Mutating a minibinder against a HEPN domain protein

An arginine on a loop offers a positive charge beside a mostly helical site on our target, a HEPN domain-containing protein from unclassified Acidobacteriota. The binder is a 64-residue miniprotein that meets it with two helices. All structures and outcomes here are computed predictions, untested by experiment.

Target: MSPKLEIAKRRIQRAHDTLKEGDLLIAARHWRGALNRVYYAAFYAARALLATQDLDAGRHSGVIALFQQHFVKTGIVPANVAKALPYAFEARQTSDYADVAEPGEEEVNALQMSVRAFVAACARFVEQQIVEEK

Starting binder: MTRKEILEQIEDRLFDLMQEALVDGDKESRRLGGGDADAAMDRAEAKYDSLVKERRAVKRLIAQ

Structure prediction before any mutation:
Amino acid sequence: MSPKLEIAKRRIQRAHDTLKEGDLLIAARHWRGALNRVYYAAFYAARALLATQDLDAGRHSGVIALFQQHFVKTGIVPANVAKALPYAFEARQTSDYADVAEPGEEEVNALQMSVRAFVAACARFVEQQIVEEK
Amino acid sequence: MTRKEILEQIEDRLFDLMQEALVDGDKESRRLGGGDADAAMDRAEAKYDSLVKERRAVKRLIAQ
């Protein structure tokens, strides 16, 4: 397996592990922390797909931009599933402002569901790339 | 088309413009390089943040 696909596979595993951390925080009703973990799960999954194309960025916004350009505009990841990434990015940015109410259970649970689907779609793409490489 | 449906279309377009701002900024940043690359992304993020505020205002109208 090529080095880029090894990196991609490790990032998918990290995304899954990060979702499990989010689950624990949700069970403990730590909504801001859970939202943070849910975002990072989406972020690691996006970086897994970028790794399959030897792409990276130094900013979170750059990761989102590259993902939109290379995986969403191209149709590789359906737009309705892919929206989880920019939604999670916005939610994390908003929750960090001191004058904004903390995220609630409904918002966190909805975002987790969307990000879980996104991570699964990214994982399927990485597995397909591994199969095609042989 | 209902008022709510029109506002929802505007909200969706603002979301797309937010993503376009980041994509355009990233492309400009890679074209410029160096310190100018950081400035290009800073401008893109400022535009993104402005669009976030506009979209939030539209969401409030939908909630009425």

We compare each mutant with the reference, the best design so far. Mutations are always in the binder, and three-letter names such as Arg59, the loop arginine, belong to the target unless marked otherwise.

We begin with methionine 41 to glutamate and arginine 56 to methionine. The methionine lies against Arg59 and Ser61, and the arginine hydrogen-bonds to Thr94. With these mutations, the modelled complex seems more loosely bound. The glutamate forms a salt bridge with Arg59 but leaves Ser61, and the new methionine reaches Tyr97 and Val100. We keep neither.

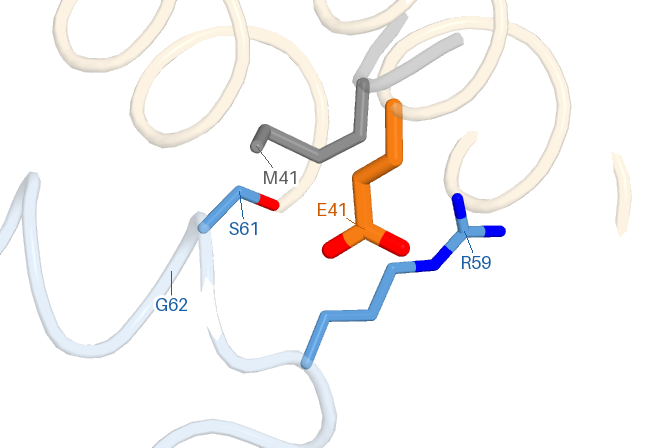
Methionine 41 to glutamate near Arg59 and Ser61, with the old side chain gray, the new one orange and target residues blue. In every panel, a dashed line is a polar contact in that particular model; some don't hold up in repeat predictions, and the text doesn't count them.

Next is glutamate 45 to tryptophan, replacing a salt bridge to Arg59 and a hydrogen bond to Ser61. The verdict is much poorer predicted binding, with no reliable placement of the binder. A bulky, neutral ring probably cannot replace the carboxylate in this polar spot.

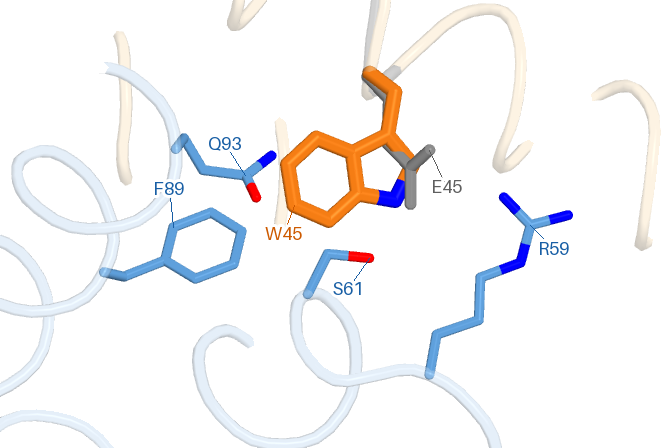
Glutamate 45 to tryptophan, laid onto the earlier pose, with Arg59 and Ser61.

Leucine 22 to glutamine comes with aspartate 38 to glutamate. The leucine rests on Ser61 and Ile64, while the aspartate holds Arg59 by a salt bridge and a backbone hydrogen bond. When both enter the reference, predicted binding is greatly weakened and the pose becomes uncertain. Either a polar amide against Ile64 or a longer acid could be responsible.

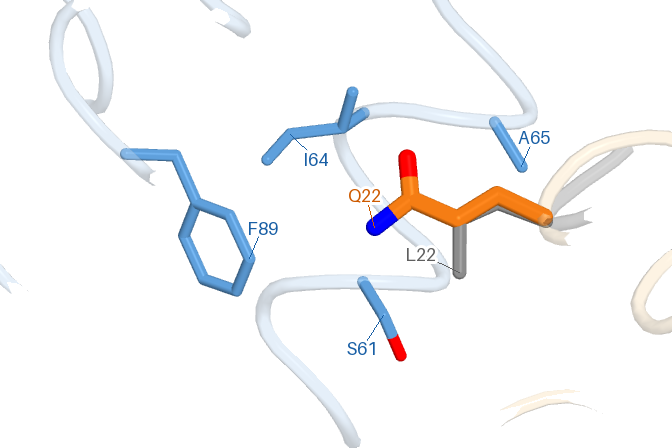
Leucine 22 to glutamine, with Ser61, Ile64 and Ala65.

Now we evaluate leucine 22 to valine, arginine 30 to leucine and aspartate 42 to glutamate. The leucine covers Ser61 and Ile64, the arginine touches Leu66 and bonds to the Asp56 backbone, and the aspartate pairs with Arg59. This mutant is predicted to be a far looser binder, without a dependable pose. Valine may fall short of Ile64, though the other mutations could matter as much.

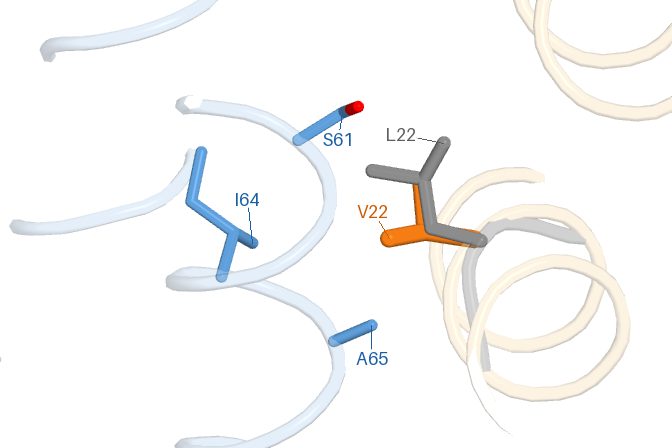
Leucine 22 to valine, laid onto the earlier pose, with Ser61 and Ile64.

Arginine 56 to methionine returns alone, again replacing the hydrogen bond to Thr94. With it, the modelled complex seems more tightly bound, and this becomes the reference. The methionine settles against Asp99 and Val100, and the binder's Met18 and Leu22 pick up Glu90 and Phe89. A flexible, nonpolar chain apparently suits this edge. In hindsight, the glutamate at 41 probably hurt the first mutant despite its salt bridge.

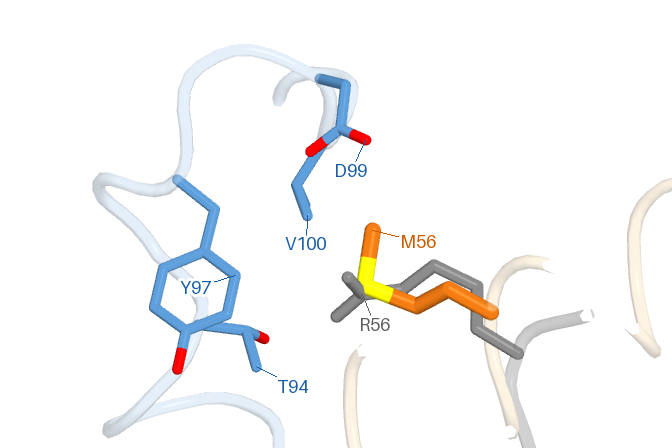
Arginine 56 to methionine, with Thr94, Tyr97, Asp99 and Val100.

We then try aspartate 26 to glutamate and valine 52 to leucine. The aspartate contacts Ala65 and Leu66 and hydrogen-bonds to Gln69, while the valine only grazes Glu90, Thr94 and Tyr97. The result is improved predicted binding, so both carry forward. Glutamate keeps the same partners, and leucine sits against Glu90, Gln93 and Tyr97. Its longer reach plausibly fills a gap, but neither mutation is tested alone.

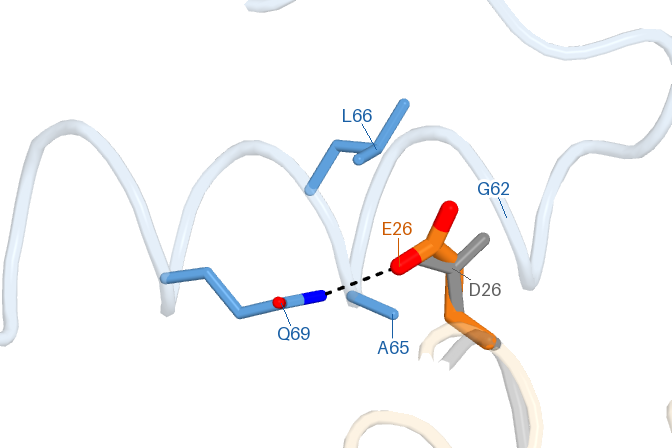
Aspartate 26 to glutamate, with Ala65, Leu66 and Gln69.

The next mutant combines leucine 22 to histidine, valine 23 to threonine and leucine 52 to valine. These residues cover, respectively, Ser61, Ile64 and Phe89; Ala65 and Gln69; and Glu90, Gln93 and Tyr97. Once they are mutated, predicted binding falls sharply and no trustworthy pose emerges. Each mutation adds polarity or removes bulk, so lost nonpolar packing is a likely cause.

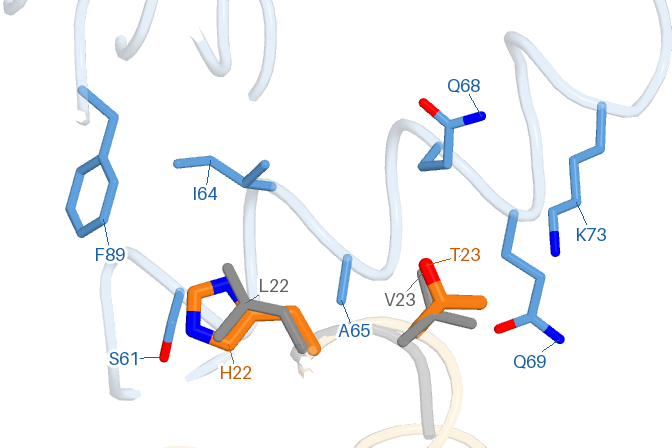
Leucine 22 to histidine and valine 23 to threonine, with Ile64, Ala65, Gln69 and Phe89.

Glutamate 28 to isoleucine and glutamate 54 to leucine alter residues with no lasting target contact. This mutant is predicted to bind about as tightly as the reference, which stays. Neither new side chain engages the target, which probably explains the indifference.

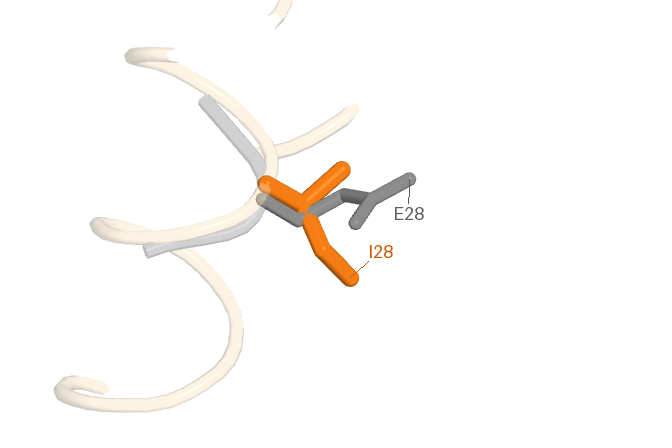
Glutamate 28 to isoleucine, with no target residue near enough to draw.

Lysine 53 to arginine changes a residue lying against Tyr97. With this mutation, the modelled complex seems about as tightly bound, and we leave it out. Arginine meets the same ring, as one long, positive side chain might when replacing another.

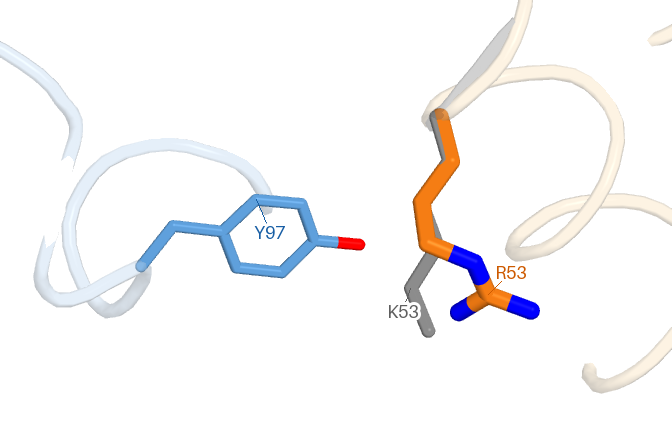
Lysine 53 to arginine, with Tyr97.

Lysine 27 to tryptophan is paired with leucine 52 to glutamine. The lysine touches Gln69 near the similarly charged Lys73, and the leucine contacts Glu90, Gln93 and Tyr97. The outcome is much poorer predicted binding. Tryptophan finds no stable partner, and glutamine only brushes Glu90 and Thr94. Lost packing seems to outweigh any relief of charge repulsion.

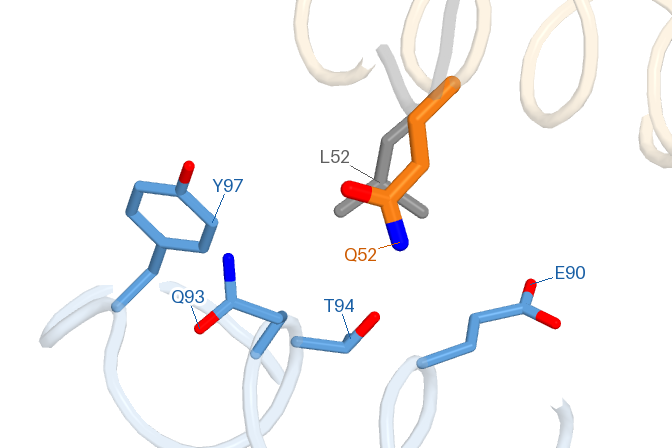
Leucine 52 to glutamine, with Glu90, Gln93, Thr94 and Tyr97.

We turn to glutamate 45 to lysine and leucine 52 to phenylalanine. The glutamate holds Arg59 and Ser61, and the leucine spans Glu90, Gln93 and Tyr97. When these mutations are introduced, predicted binding is greatly weakened. Lysine abandons both partners and barely reaches Gln93, while phenylalanine retains only Glu90. Repulsion from Arg59 and an ill-fitting ring may both contribute.

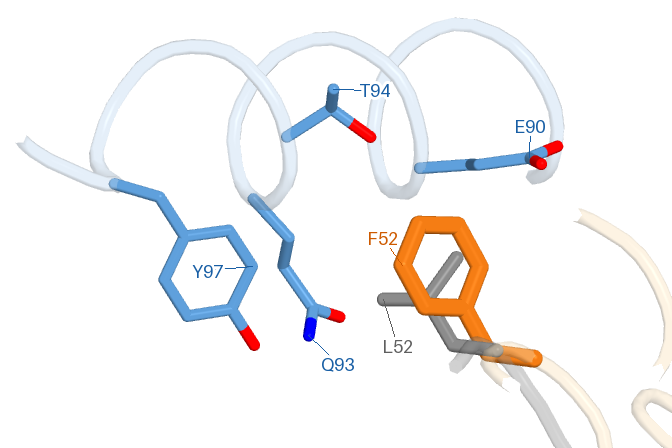
Leucine 52 to phenylalanine, with Glu90, Gln93 and Tyr97.

Under evaluation next are lysine 27 to tyrosine and methionine 41 to serine, replacing contacts with Gln69 and with Arg59 and Ser61, respectively. The mutant is a looser binder in the prediction. Tyrosine makes no lasting contact, serine touches only Arg59, and the binder's Glu26 and Arg30 lose their hydrogen bonds to Gln69. Like glutamate earlier, serine gives up Ser61, suggesting that methionine's reach matters.

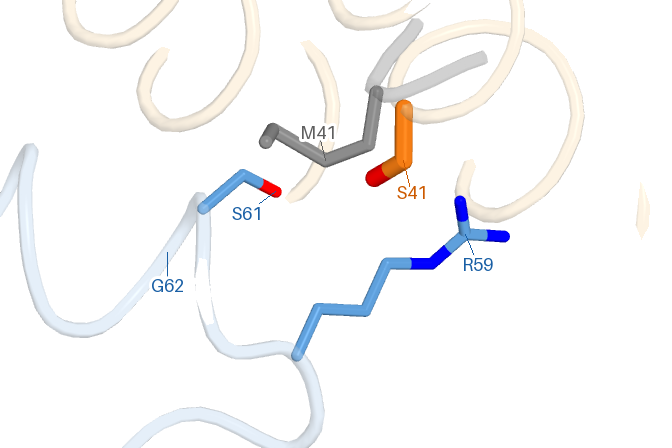
Methionine 41 to serine, with Arg59 and Ser61.

Arginine 30 to threonine, aspartate 42 to serine and glutamate 45 to arginine come together. The arginine now bonds to Gln69, both acids pair with Arg59, and the glutamate also holds Ser61. With these mutations, the modelled complex seems far more loosely bound, and its pose is unresolved. Removing acids and adding positive charge beside Arg59 is the likeliest reason.

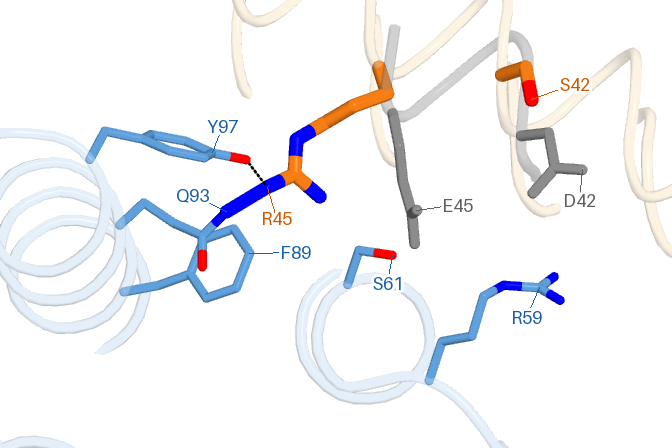
Glutamate 45 to arginine and aspartate 42 to serine, with Arg59 and Ser61.

We next combine glutamate 11 to alanine, glycine 33 to serine in the binder's loop, and lysine 53 to arginine. Only the lysine has a steady partner, Tyr97. The verdict is improved predicted binding, and all three enter the reference. Arginine keeps Tyr97 and the other two remain out of contact. Elsewhere, the binder's Phe15 and Arg55 gain packing against Glu90, while its Lys59 loses a salt bridge there. The arginine alone made little difference, and the contacts do not clearly explain the gain.

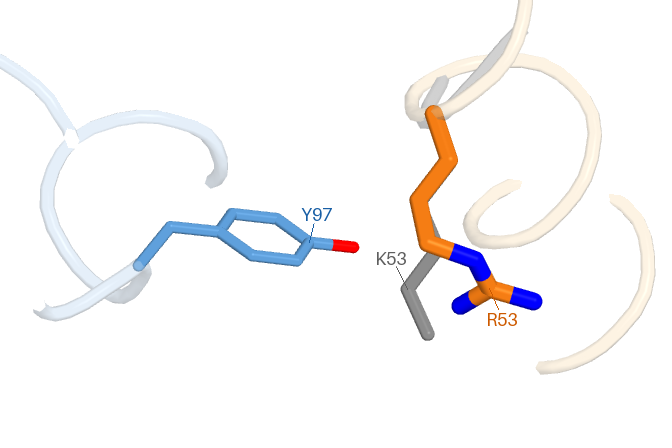
Lysine 53 to arginine, with Tyr97.

Glutamate 26 to asparagine changes the residue that lies on Ala65 and Leu66 and bonds to Gln69. When it is introduced, predicted binding is essentially unchanged, so the reference stands. Asparagine keeps the packing without the hydrogen bond, suggesting that neither bond nor charge is essential here.

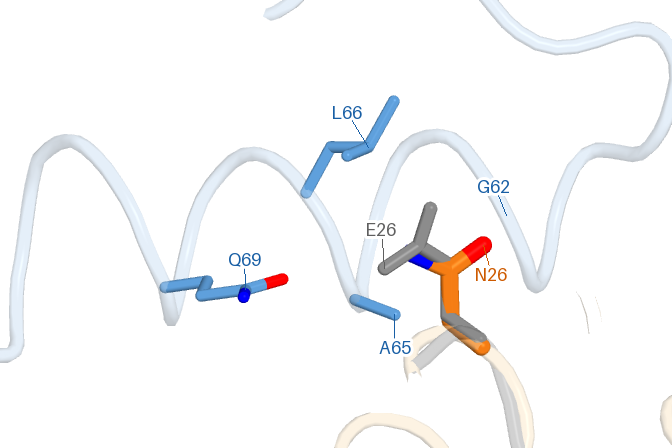
Glutamate 26 to asparagine, with Ala65, Leu66 and Gln69.

Glutamate 26 to phenylalanine is evaluated with tyrosine 48 to phenylalanine. The glutamate contacts Ala65, Leu66 and Gln69, and the tyrosine meets Phe89 and Gln93. This mutant is predicted to bind more loosely than the reference. The ring at 26 adds Gly62 but loses Gln69, while the ring at 48 keeps its partners. Since asparagine also lacked the Gln69 bond, ring bulk at 26 or the missing hydroxyl at 48 is more suspect.

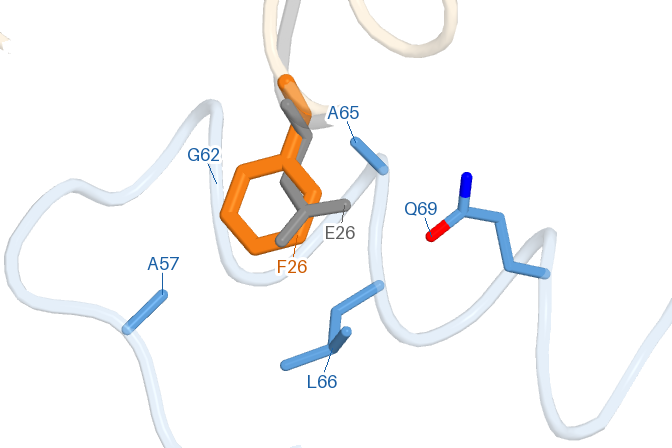
Glutamate 26 to phenylalanine, with Gly62, Ala65, Leu66 and Gln69.

The best design overall is therefore the last reference, which carries Ala11, Glu26, Ser33, Leu52, Arg53 and Met56 in the binder. It has a confidently modelled interface and is predicted to bind far better than the start.

Final binder: MTRKEILEQIADRLFDLMQEALVDGEKESRRLSGGDADAAMDRAEAKYDSLLRERMAVKRLIAQ

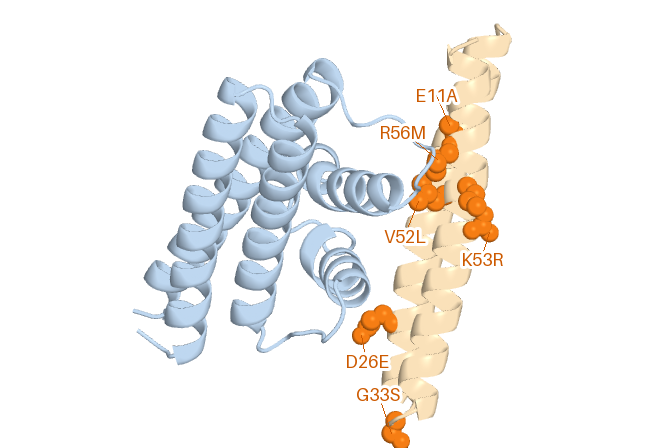
The final complex, with the target pale blue, the binder pale orange and the mutated side chains as orange spheres.

For this target, the predictions favor acids at binder positions 38, 42 and 45 around Arg59, especially glutamate at 45, which also bonds to Ser61. They favor flexible or branched nonpolar side chains nearby: leucine at 22 against Ile64, methionine at 41 over Arg59 and Ser61, leucine at 52 against Glu90 and Gln93, and methionine at 56 by Thr94 and Tyr97. Position 26 accepts a modest polar residue, and 53 takes lysine or arginine.

The predictions argue against tryptophan or positive charge at 45. With less certainty, because these mutations came in groups, they also disfavor smaller or polar replacements at 22, 41 and 52, and aromatic rings at 26, 27 and 52.